Biochemist: The target is a Spo0E-like sporulation regulatory protein from Sinobaca, possibly a single domain of it: MSTPIHTKEQHLDYLQKQFGLIQQMVSGLPSDQADIEDLERLEKMLDNLMIKIQQFKPDWKEQGES

The starting design is an 81-residue minibinder: SLEEDLERLEEEVGDDPAAQHLYRILSFPVSMVESGDPIDEDDLEIILDMILDAEKKGKIPKNVYRRMRLILELAEQAAKS

Backbone model:
């Protein structure tokens, strides 16, 4: 929170890791054993990611547009 | 250390596809700790639910489940410090 350039870098690193996690979740779902609960967990993960992106937006506006 | 616990887990998981899948997922919160990145508690809850569900369905044995849970708890505690 204290340094603008490190904040964006940290946010991009987080996003990169979160997309990697989501990809790993999907890639390991066997089509013959996957169920609705697997989709619901994926949905929750995507919802969490959307919330984080919305939280990042004001920080990027303060650092990039001031 | 978390790295040592992950190495032990990798040995216990072997070539089992279901356990390998969860092992790869578990390495993400460990990676967050190692990078000094914040860990989202909501994501940890989802990962915990995945490993618990796998144990309930008999996809992983109890000893593997216990090590996975320990690693998650240690990662969460490390992120708080």
């Amino acid at each position: 929170m204290s340094t603008p350039i490190h904040t964006k870098e940290q946010h991009l690193d987080y996003l990169q890791k979160q997309f990697g996690l989501i990809q790993q979740m999907v890639s390991g779902l066997p089509s013959d054993q996957a169920d609705i609960e697997d989709l619901e967990r994926l949905e929750k993960m995507l919802d969490n990611l959307m919330i984080k992106i919305q939280q990042f937006k004001p920080d990027w506006k303060e650092q990039g547009e001031s | 250390s978390l790295e040592e616990d992950l190495e032990r887990l990798e040995e216990e998981v072997g070539d089992d596809p279901a356990a390998q899948h969860l092992y790869r997922i578990l390495s993400f919160p460990v990676s967050m700790v190692e990078s000094g990145d914040p860990i989202d508690e909501d994501d940890l809850e989802i990962i915990l639910d995945m490993i618990l569900d796998a144990e309930k369905k008999g996809k992983i044995p109890k000893n593997v489940y216990r090590r996975m849970r320990l690693i998650l708890e240690l990662a969460e505690q490390a992120a708080k410090s």

How does it sit on the target?

Structural biologist: On the binder's second helix, H21, R24, I25, F28 and M32 cover the target from K17 to G28, while binder S35 and D37 make polar contacts with target K17. On its third helix, D43 and I46 meet target M45, D49 and D53 form salt bridges with target R41, and K57 pairs with target D35 and E37. All the structures and binding effects we discuss are computed, not measured.

Biochemist: What happens with D43N+K59H?

Structural biologist: Binder D43 hydrogen-bonds to target Y14, Q18 and N48 and rests on M45, while binder K59 grazes target Q33. The variant is computed to be favorable and becomes the working design. N43 keeps those contacts except the Y14 bond, and H59 stays peripheral. A neutral amide may be easier to bury than a carboxylate, though neither edit is isolated.

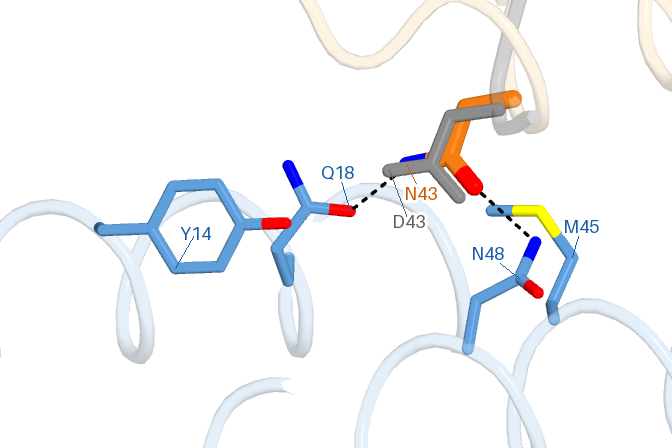
D43N is shown with the old side chain gray, the new one orange, and target Y14, Q18, M45 and N48 blue. The close-ups each come from a single predicted structure, whose polar contacts are dashed; the text follows the consensus of the predictions, so the two can differ.

Biochemist: What about P17A+P38E?

Structural biologist: Neither binder proline has a lasting contact with the target. The pair is computed to be neutral and is left behind. A17 stays clear and E38 only brushes target Y14, so the interface hardly changes.

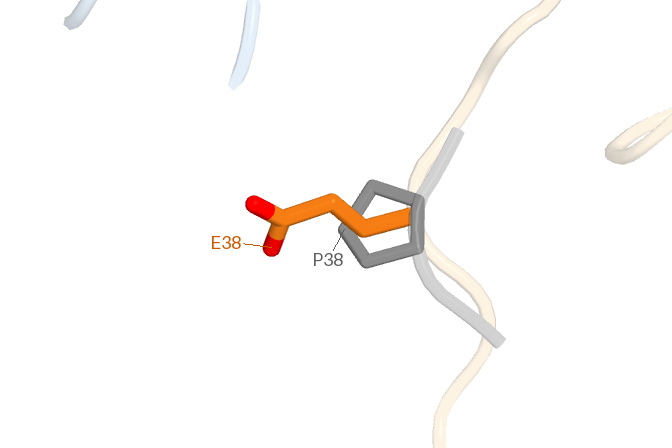
P38E is shown with no target residue close enough to draw.

Biochemist: And F28Y+D40N?

Structural biologist: Binder F28 lies against target G20, L21 and Q24, and binder D40 hydrogen-bonds to target Y14. The computed result is about level, so the working design stands. Both replacements preserve those contacts, and Y28 adds a hydrogen bond to the target's G20 backbone.

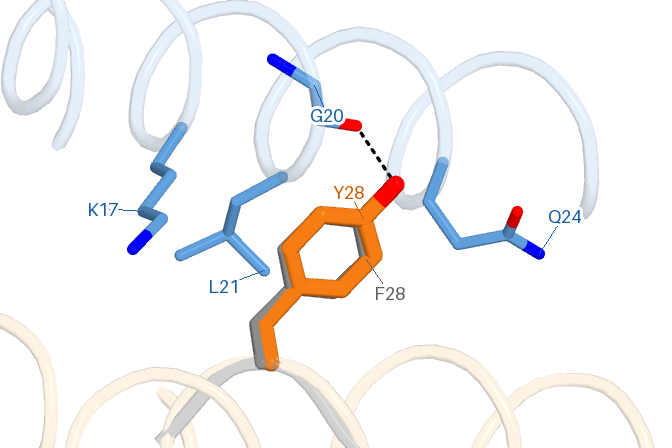
F28Y is shown beside target K17, G20, L21 and Q24.

Biochemist: How does F28W+M32V+N43Q fare?

Structural biologist: In the working design, F28 covers that same patch, M32 touches target Y14, and N43 bonds to target Q18 and N48 while resting on M45. This variant is computed to be unfavorable and is dropped. W28 contacts target K17 and L21, V32 scarcely reaches K17, and Q43 keeps only the Q18 bond. Binder D40 now leans on target Y14, but lost contacts at any of the edited sites could explain the decline.

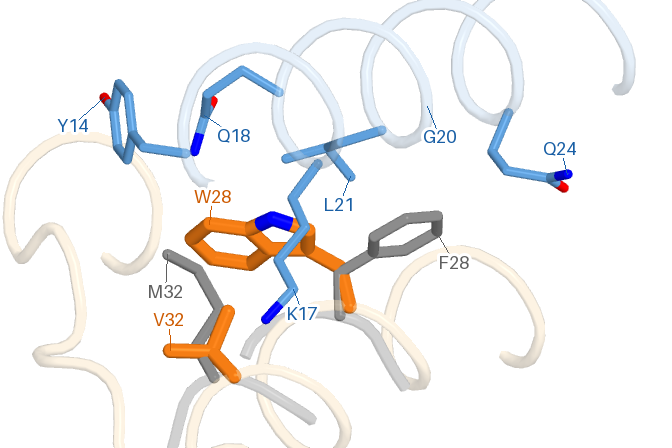
F28W+M32V is shown with target Y14, K17, Q18, G20, L21 and Q24.

Biochemist: What does F28Y do alone?

Structural biologist: It again replaces the ring over target G20, L21 and Q24. The edit is computed to be neutral and is not kept. Tyrosine retains the packing and bonds to the G20 backbone, which may merely repay the cost of taking its hydroxyl out of water.

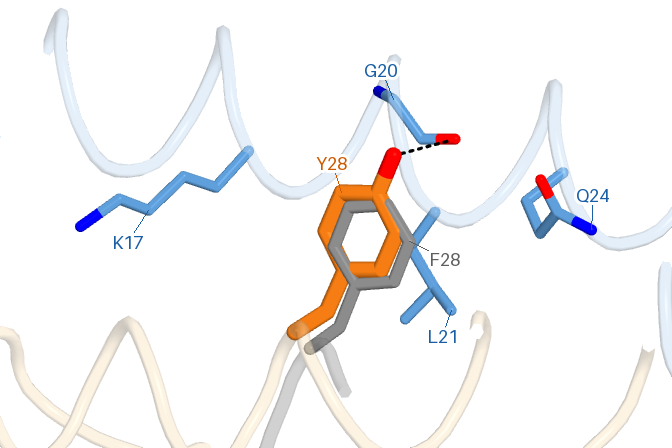
F28Y is shown against target K17, G20, L21 and Q24.

Biochemist: And F28L?

Structural biologist: Starting from the same ring contacts, this is computed to be unfavorable, so F28 stays. Leucine reaches only target L21, which binder I47 now also touches. Glycine has no side chain, so target G20 probably leaves a shallow surface that a flat ring covers better than a branched chain.

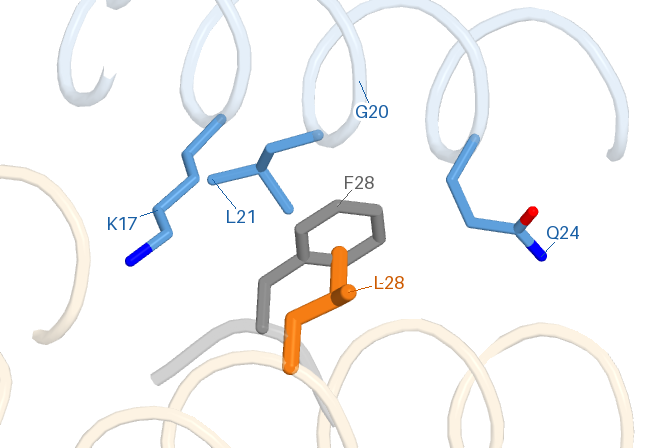
F28L is shown with target K17, G20, L21 and Q24.

Biochemist: What about R24K?

Structural biologist: Binder R24 rests against target Q24. The computed outcome is essentially unchanged, and arginine remains. Lysine makes the same contact, suggesting that it needs no guanidinium group.

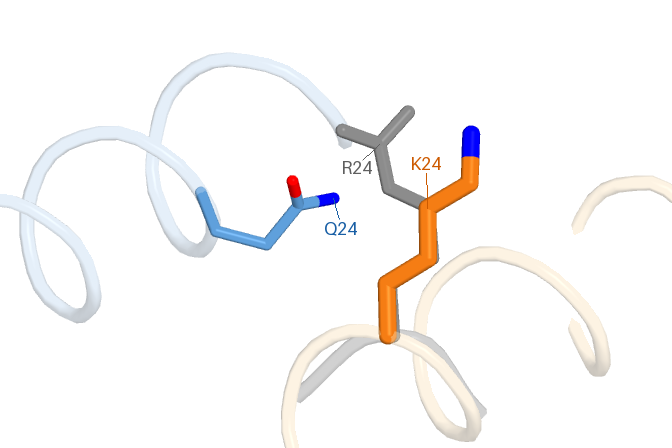
R24K is shown beside target Q24.

Biochemist: What comes of H21F+R24F+F28L?

Structural biologist: Binder H21 sits on target M25 and G28, binder R24 on target Q24, and binder F28 on target G20, L21 and Q24. The combination is computed to be strongly unfavorable and is discarded. No reliable binding arrangement emerges, so I cannot describe new contacts. F28L already costs something alone, and losing two polar side chains may compound that.

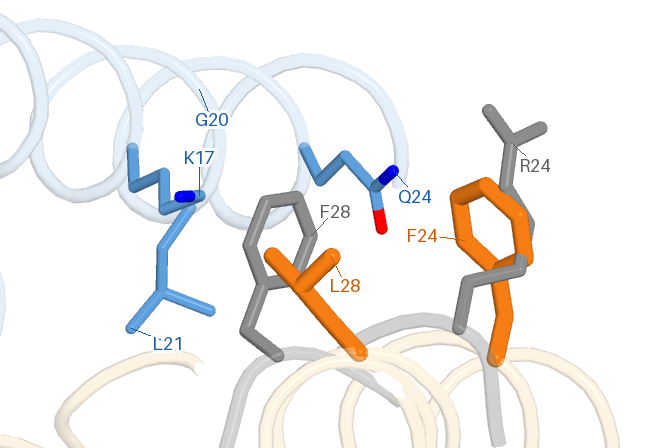
R24F+F28L is shown with target K17, G20, L21 and Q24.

Biochemist: And H21V+I25Y?

Structural biologist: Binder H21 touches target M25 and G28, while binder I25 fits against target L21, Q24 and M25. This is also computed to be strongly unfavorable, and the working design holds. The binder's placement becomes uncertain. Tyrosine may crowd position 25, or the histidine may matter, since both variants that remove it fare badly.

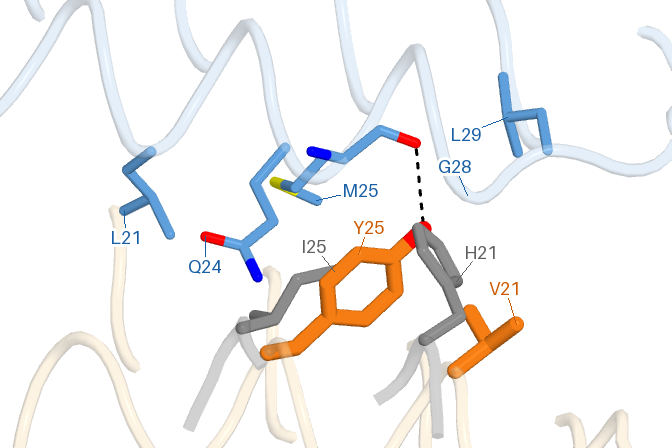
H21V+I25Y is shown with target L21, Q24, M25, G28 and L29.

Biochemist: What does I25V do?

Structural biologist: It shortens the side chain facing target L21, Q24 and M25. The edit is computed to be neutral and is not adopted. V25 lets go of L21, which binder I47 picks up, and binder H21 trades packing on target M25 for a bond to the Q24 backbone. Those neighbors may compensate for the missing methyl group.

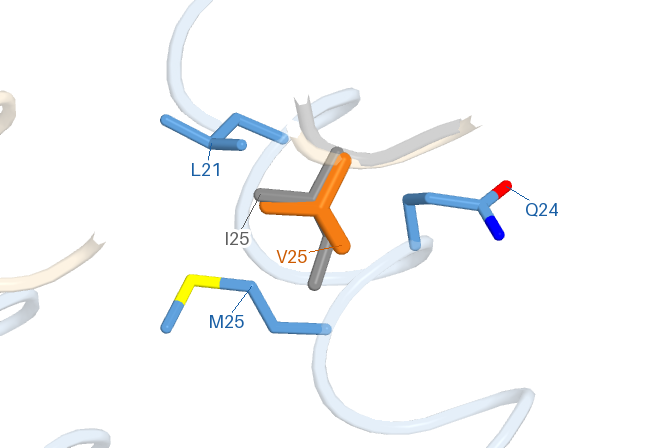
I25V is shown beside target L21, Q24 and M25.

Biochemist: How about A18M+I25V+F28Y?

Structural biologist: Binder A18 has no persistent partner, while I25 and F28 together cover target G20, L21, Q24 and M25. The variant is computed to be strongly favorable, and all three edits enter the working design. M18 reaches target L29, P30 and Q33, while V25 keeps only target M25 and Y28 only target L21. Binder P17 now meets target P30, and binder H21 bonds to the target backbone at M25 and S27, although binder N43 leaves target M45. Since the other edits were each neutral alone, methionine's long, flexible reach into the target loop is the likeliest cause, but the three may cooperate.

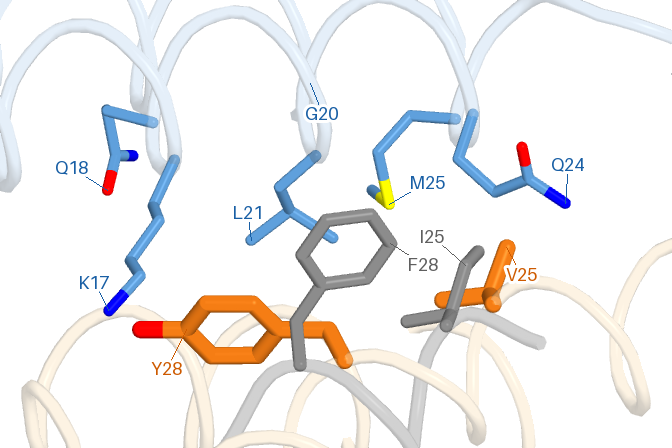
I25V+F28Y is shown with target K17, Q18, G20, L21, Q24 and M25.

Biochemist: What about P29L?

Structural biologist: Binder P29 does not consistently touch the target. The edit is computed to be favorable and is carried forward. L29 has no partner either, so direct contact does not explain it. Removing a proline may let the second helix settle: binder P17 and M18 gain contacts with target Q33, and binder H21 with target P30. Binder D37 also escapes the like charge of target D13, though hydrogen bonds from binder D40 and N43 to target Y14 and Q18 disappear.

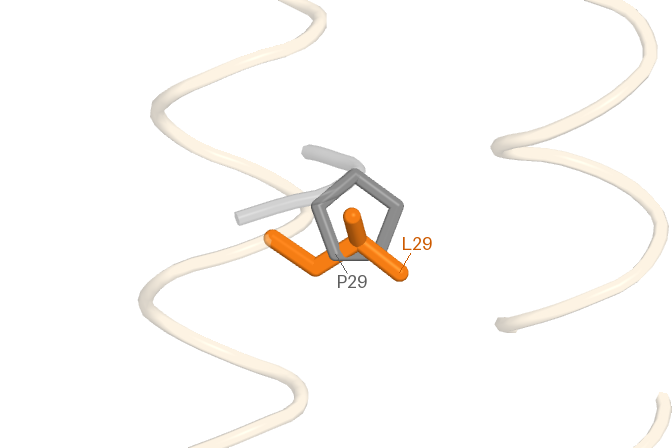
P29L is shown with no target residue near enough to draw.

Biochemist: And M18Q+P38S+K57Y?

Structural biologist: Binder M18 lies on target L29, P30 and Q33. Binder P38 now touches target Y14 and K17 and bonds through its backbone to Q18, while binder K57 pairs with target D35 and E37. The variant is computed to be strongly unfavorable and is set aside. The new glutamine keeps target P30 and bonds to Q33 but loses L29, S38 only skims target Y14, and Y57 has no stable partner. Lost nonpolar packing and lost salt bridges could both contribute.

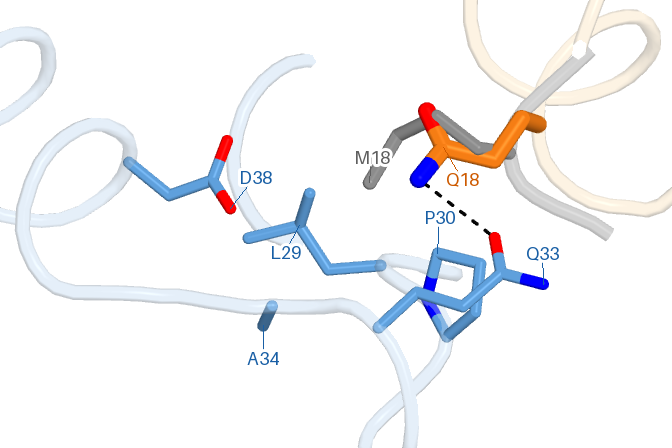
M18Q is shown with target L29, P30, Q33, A34 and D38.

Biochemist: What happens with R24H+Y28W+N43Y?

Structural biologist: Binder R24 now just grazes target Q24 and G28. Binder Y28 covers target G20, L21 and Q24, and binder N43 meets target M45 and N48. The set is computed to be neutral and is not retained. H24 stays marginal and W28 covers the same patch. Y43 spreads over target Q18, L21, I22 and M45 and bonds to the M45 backbone, but loses the N48 bond. The contacts do not explain why the extra packing brings no gain.

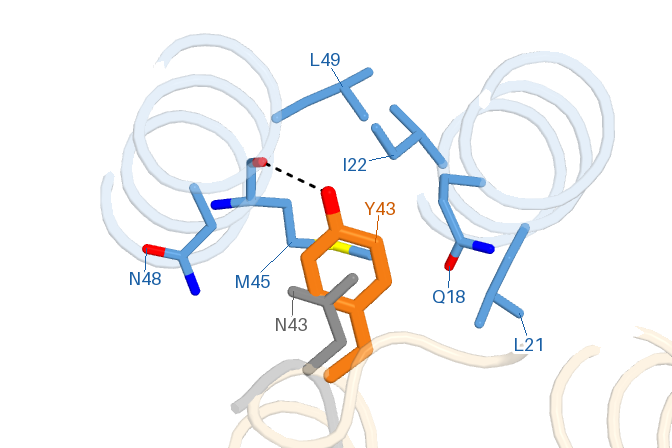
N43Y is shown among target Q18, L21, I22, M45, N48 and L49.

Biochemist: And K56R?

Structural biologist: Binder K56 has no regular contact with the target. The computed effect is negligible, so lysine stays. Arginine also remains out of contact and carries the same charge, which probably explains the result.

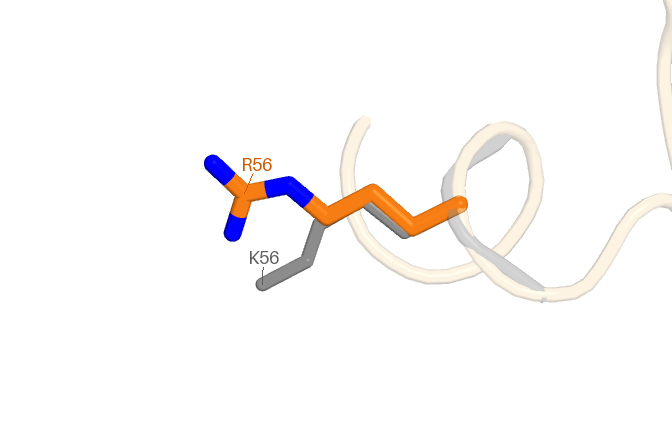
K56R is shown with no target residue within drawing range.

Biochemist: How does V13A+D40N fare?

Structural biologist: Binder V13 lies off the interface, and binder D40 lightly touches target Y14, Q18 and N48. The pair is computed to be neutral, leaving the working design intact. A13 stays away and N40 remains marginal. Contacts lost at target P30 and Q33 may be balanced by others gained at K17 and Q24.

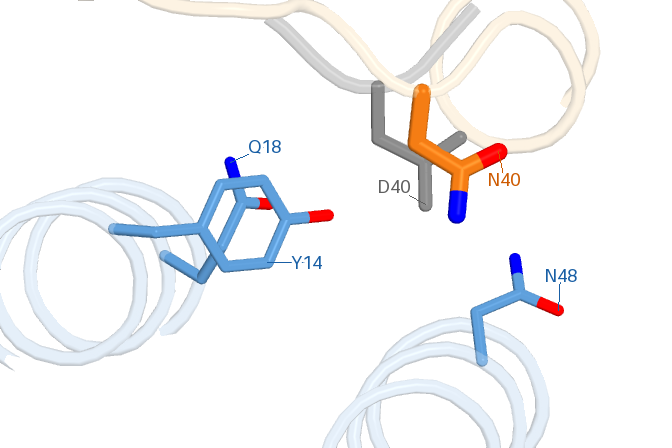
D40N is shown near target Y14, Q18 and N48.

Biochemist: What does P38E do alone?

Structural biologist: Binder P38 rests on target Y14 and K17, with its backbone bonded to Q18. The edit is computed to make little difference and is not kept. E38 holds on to Y14 and Q18 and trades K17 packing for a salt bridge with target K52. Water competes for charged groups, so that bridge may be worth little.

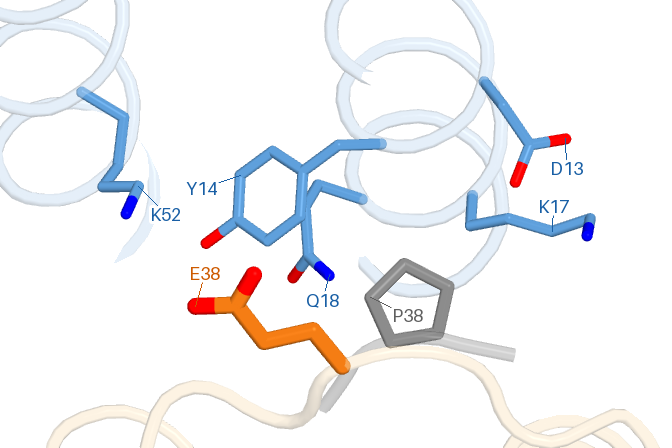
P38E is shown with target D13, Y14, K17, Q18 and K52.

Biochemist: And P38E+D40N?

Structural biologist: Binder P38 starts with those same contacts, and D40 sits at the fringe of target Y14, Q18 and N48. This too is computed to be neutral, and neither edit is adopted. E38 again pairs with target K52 while N40 makes only glancing contacts, suggesting a tolerant binder loop.

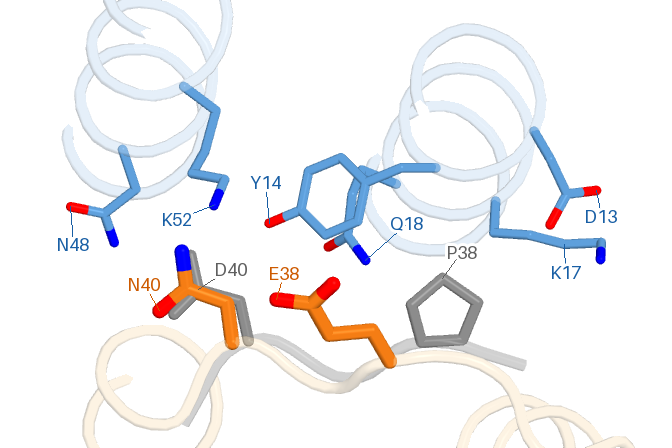
P38E+D40N is shown with target D13, Y14, K17, Q18, N48 and K52.

Biochemist: What about D40N+I46V?

Structural biologist: Binder D40 is at that same fringe, while binder I46 presses against target R41, K44 and M45. The computed result is about even, so the working design stays. V46 keeps all those partners, and N40 bonds to target Y14 and, through its backbone, Q18. Binder K57 approaches the like charge of target R41, which may offset any benefit.

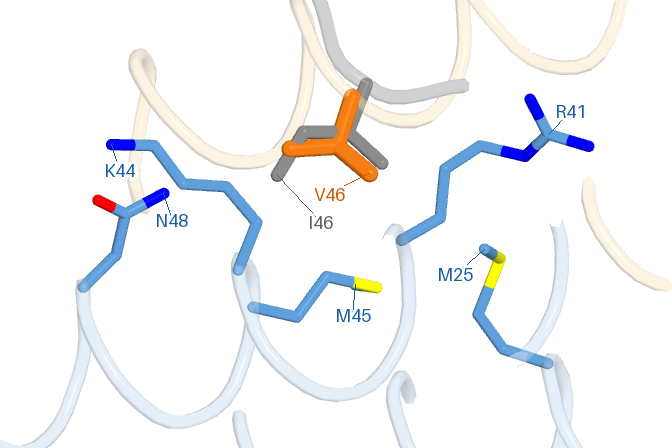
I46V is shown beside target M25, R41, K44, M45 and N48.

Biochemist: Which design comes out best overall?

Structural biologist: The one carrying A18M+I25V+F28Y+P29L+D43N+K59H, which is computed to be strongly favorable relative to the start and has a confidently predicted interface: SLEEDLERLEEEVGDDPMAQHLYRVLSYLVSMVESGDPIDEDNLEIILDMILDAEKKGHIPKNVYRRMRLILELAEQAAKS

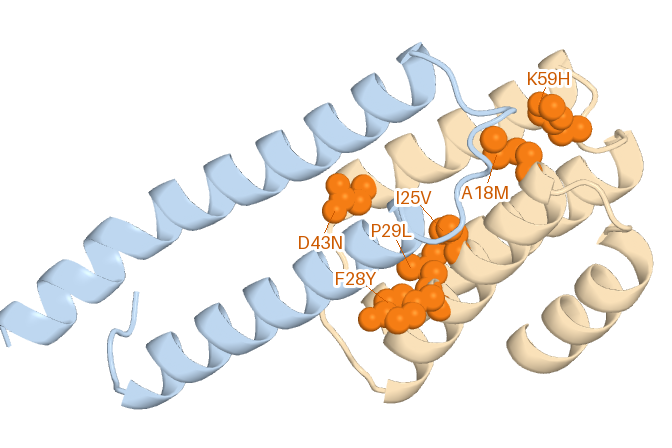
The whole final complex is shown with the target pale blue, the binder pale orange, and side chains that differ from the start as orange spheres.

Biochemist: So what does this target want from a binder?

Structural biologist: The predictions favor a second helix that covers the target from K17 to the loop at L29, P30 and Q33. On the binder, that suggests a long nonpolar side chain at 18, histidine at 21 to bond with the target backbone, a compact branched residue at 25, an aromatic ring at 28, and leucine rather than proline at 29.

On the third helix, the favored design has an uncharged hydrogen-bonding residue at 43, nonpolar packing from 46, 47 and 50, acids at 49 and 53 facing target R41, and lysine at 57 facing target D35 and E37. That pattern rests on contacts and combined edits rather than isolated changes.

Extra polar contacts from binder positions 38 and 40 bring no predicted gain. The predictions argue against leucine at 28 and, less certainly because the edits came in groups, against replacing H21, putting a bulky ring at 25, or giving up the M18 packing and K57 salt bridges.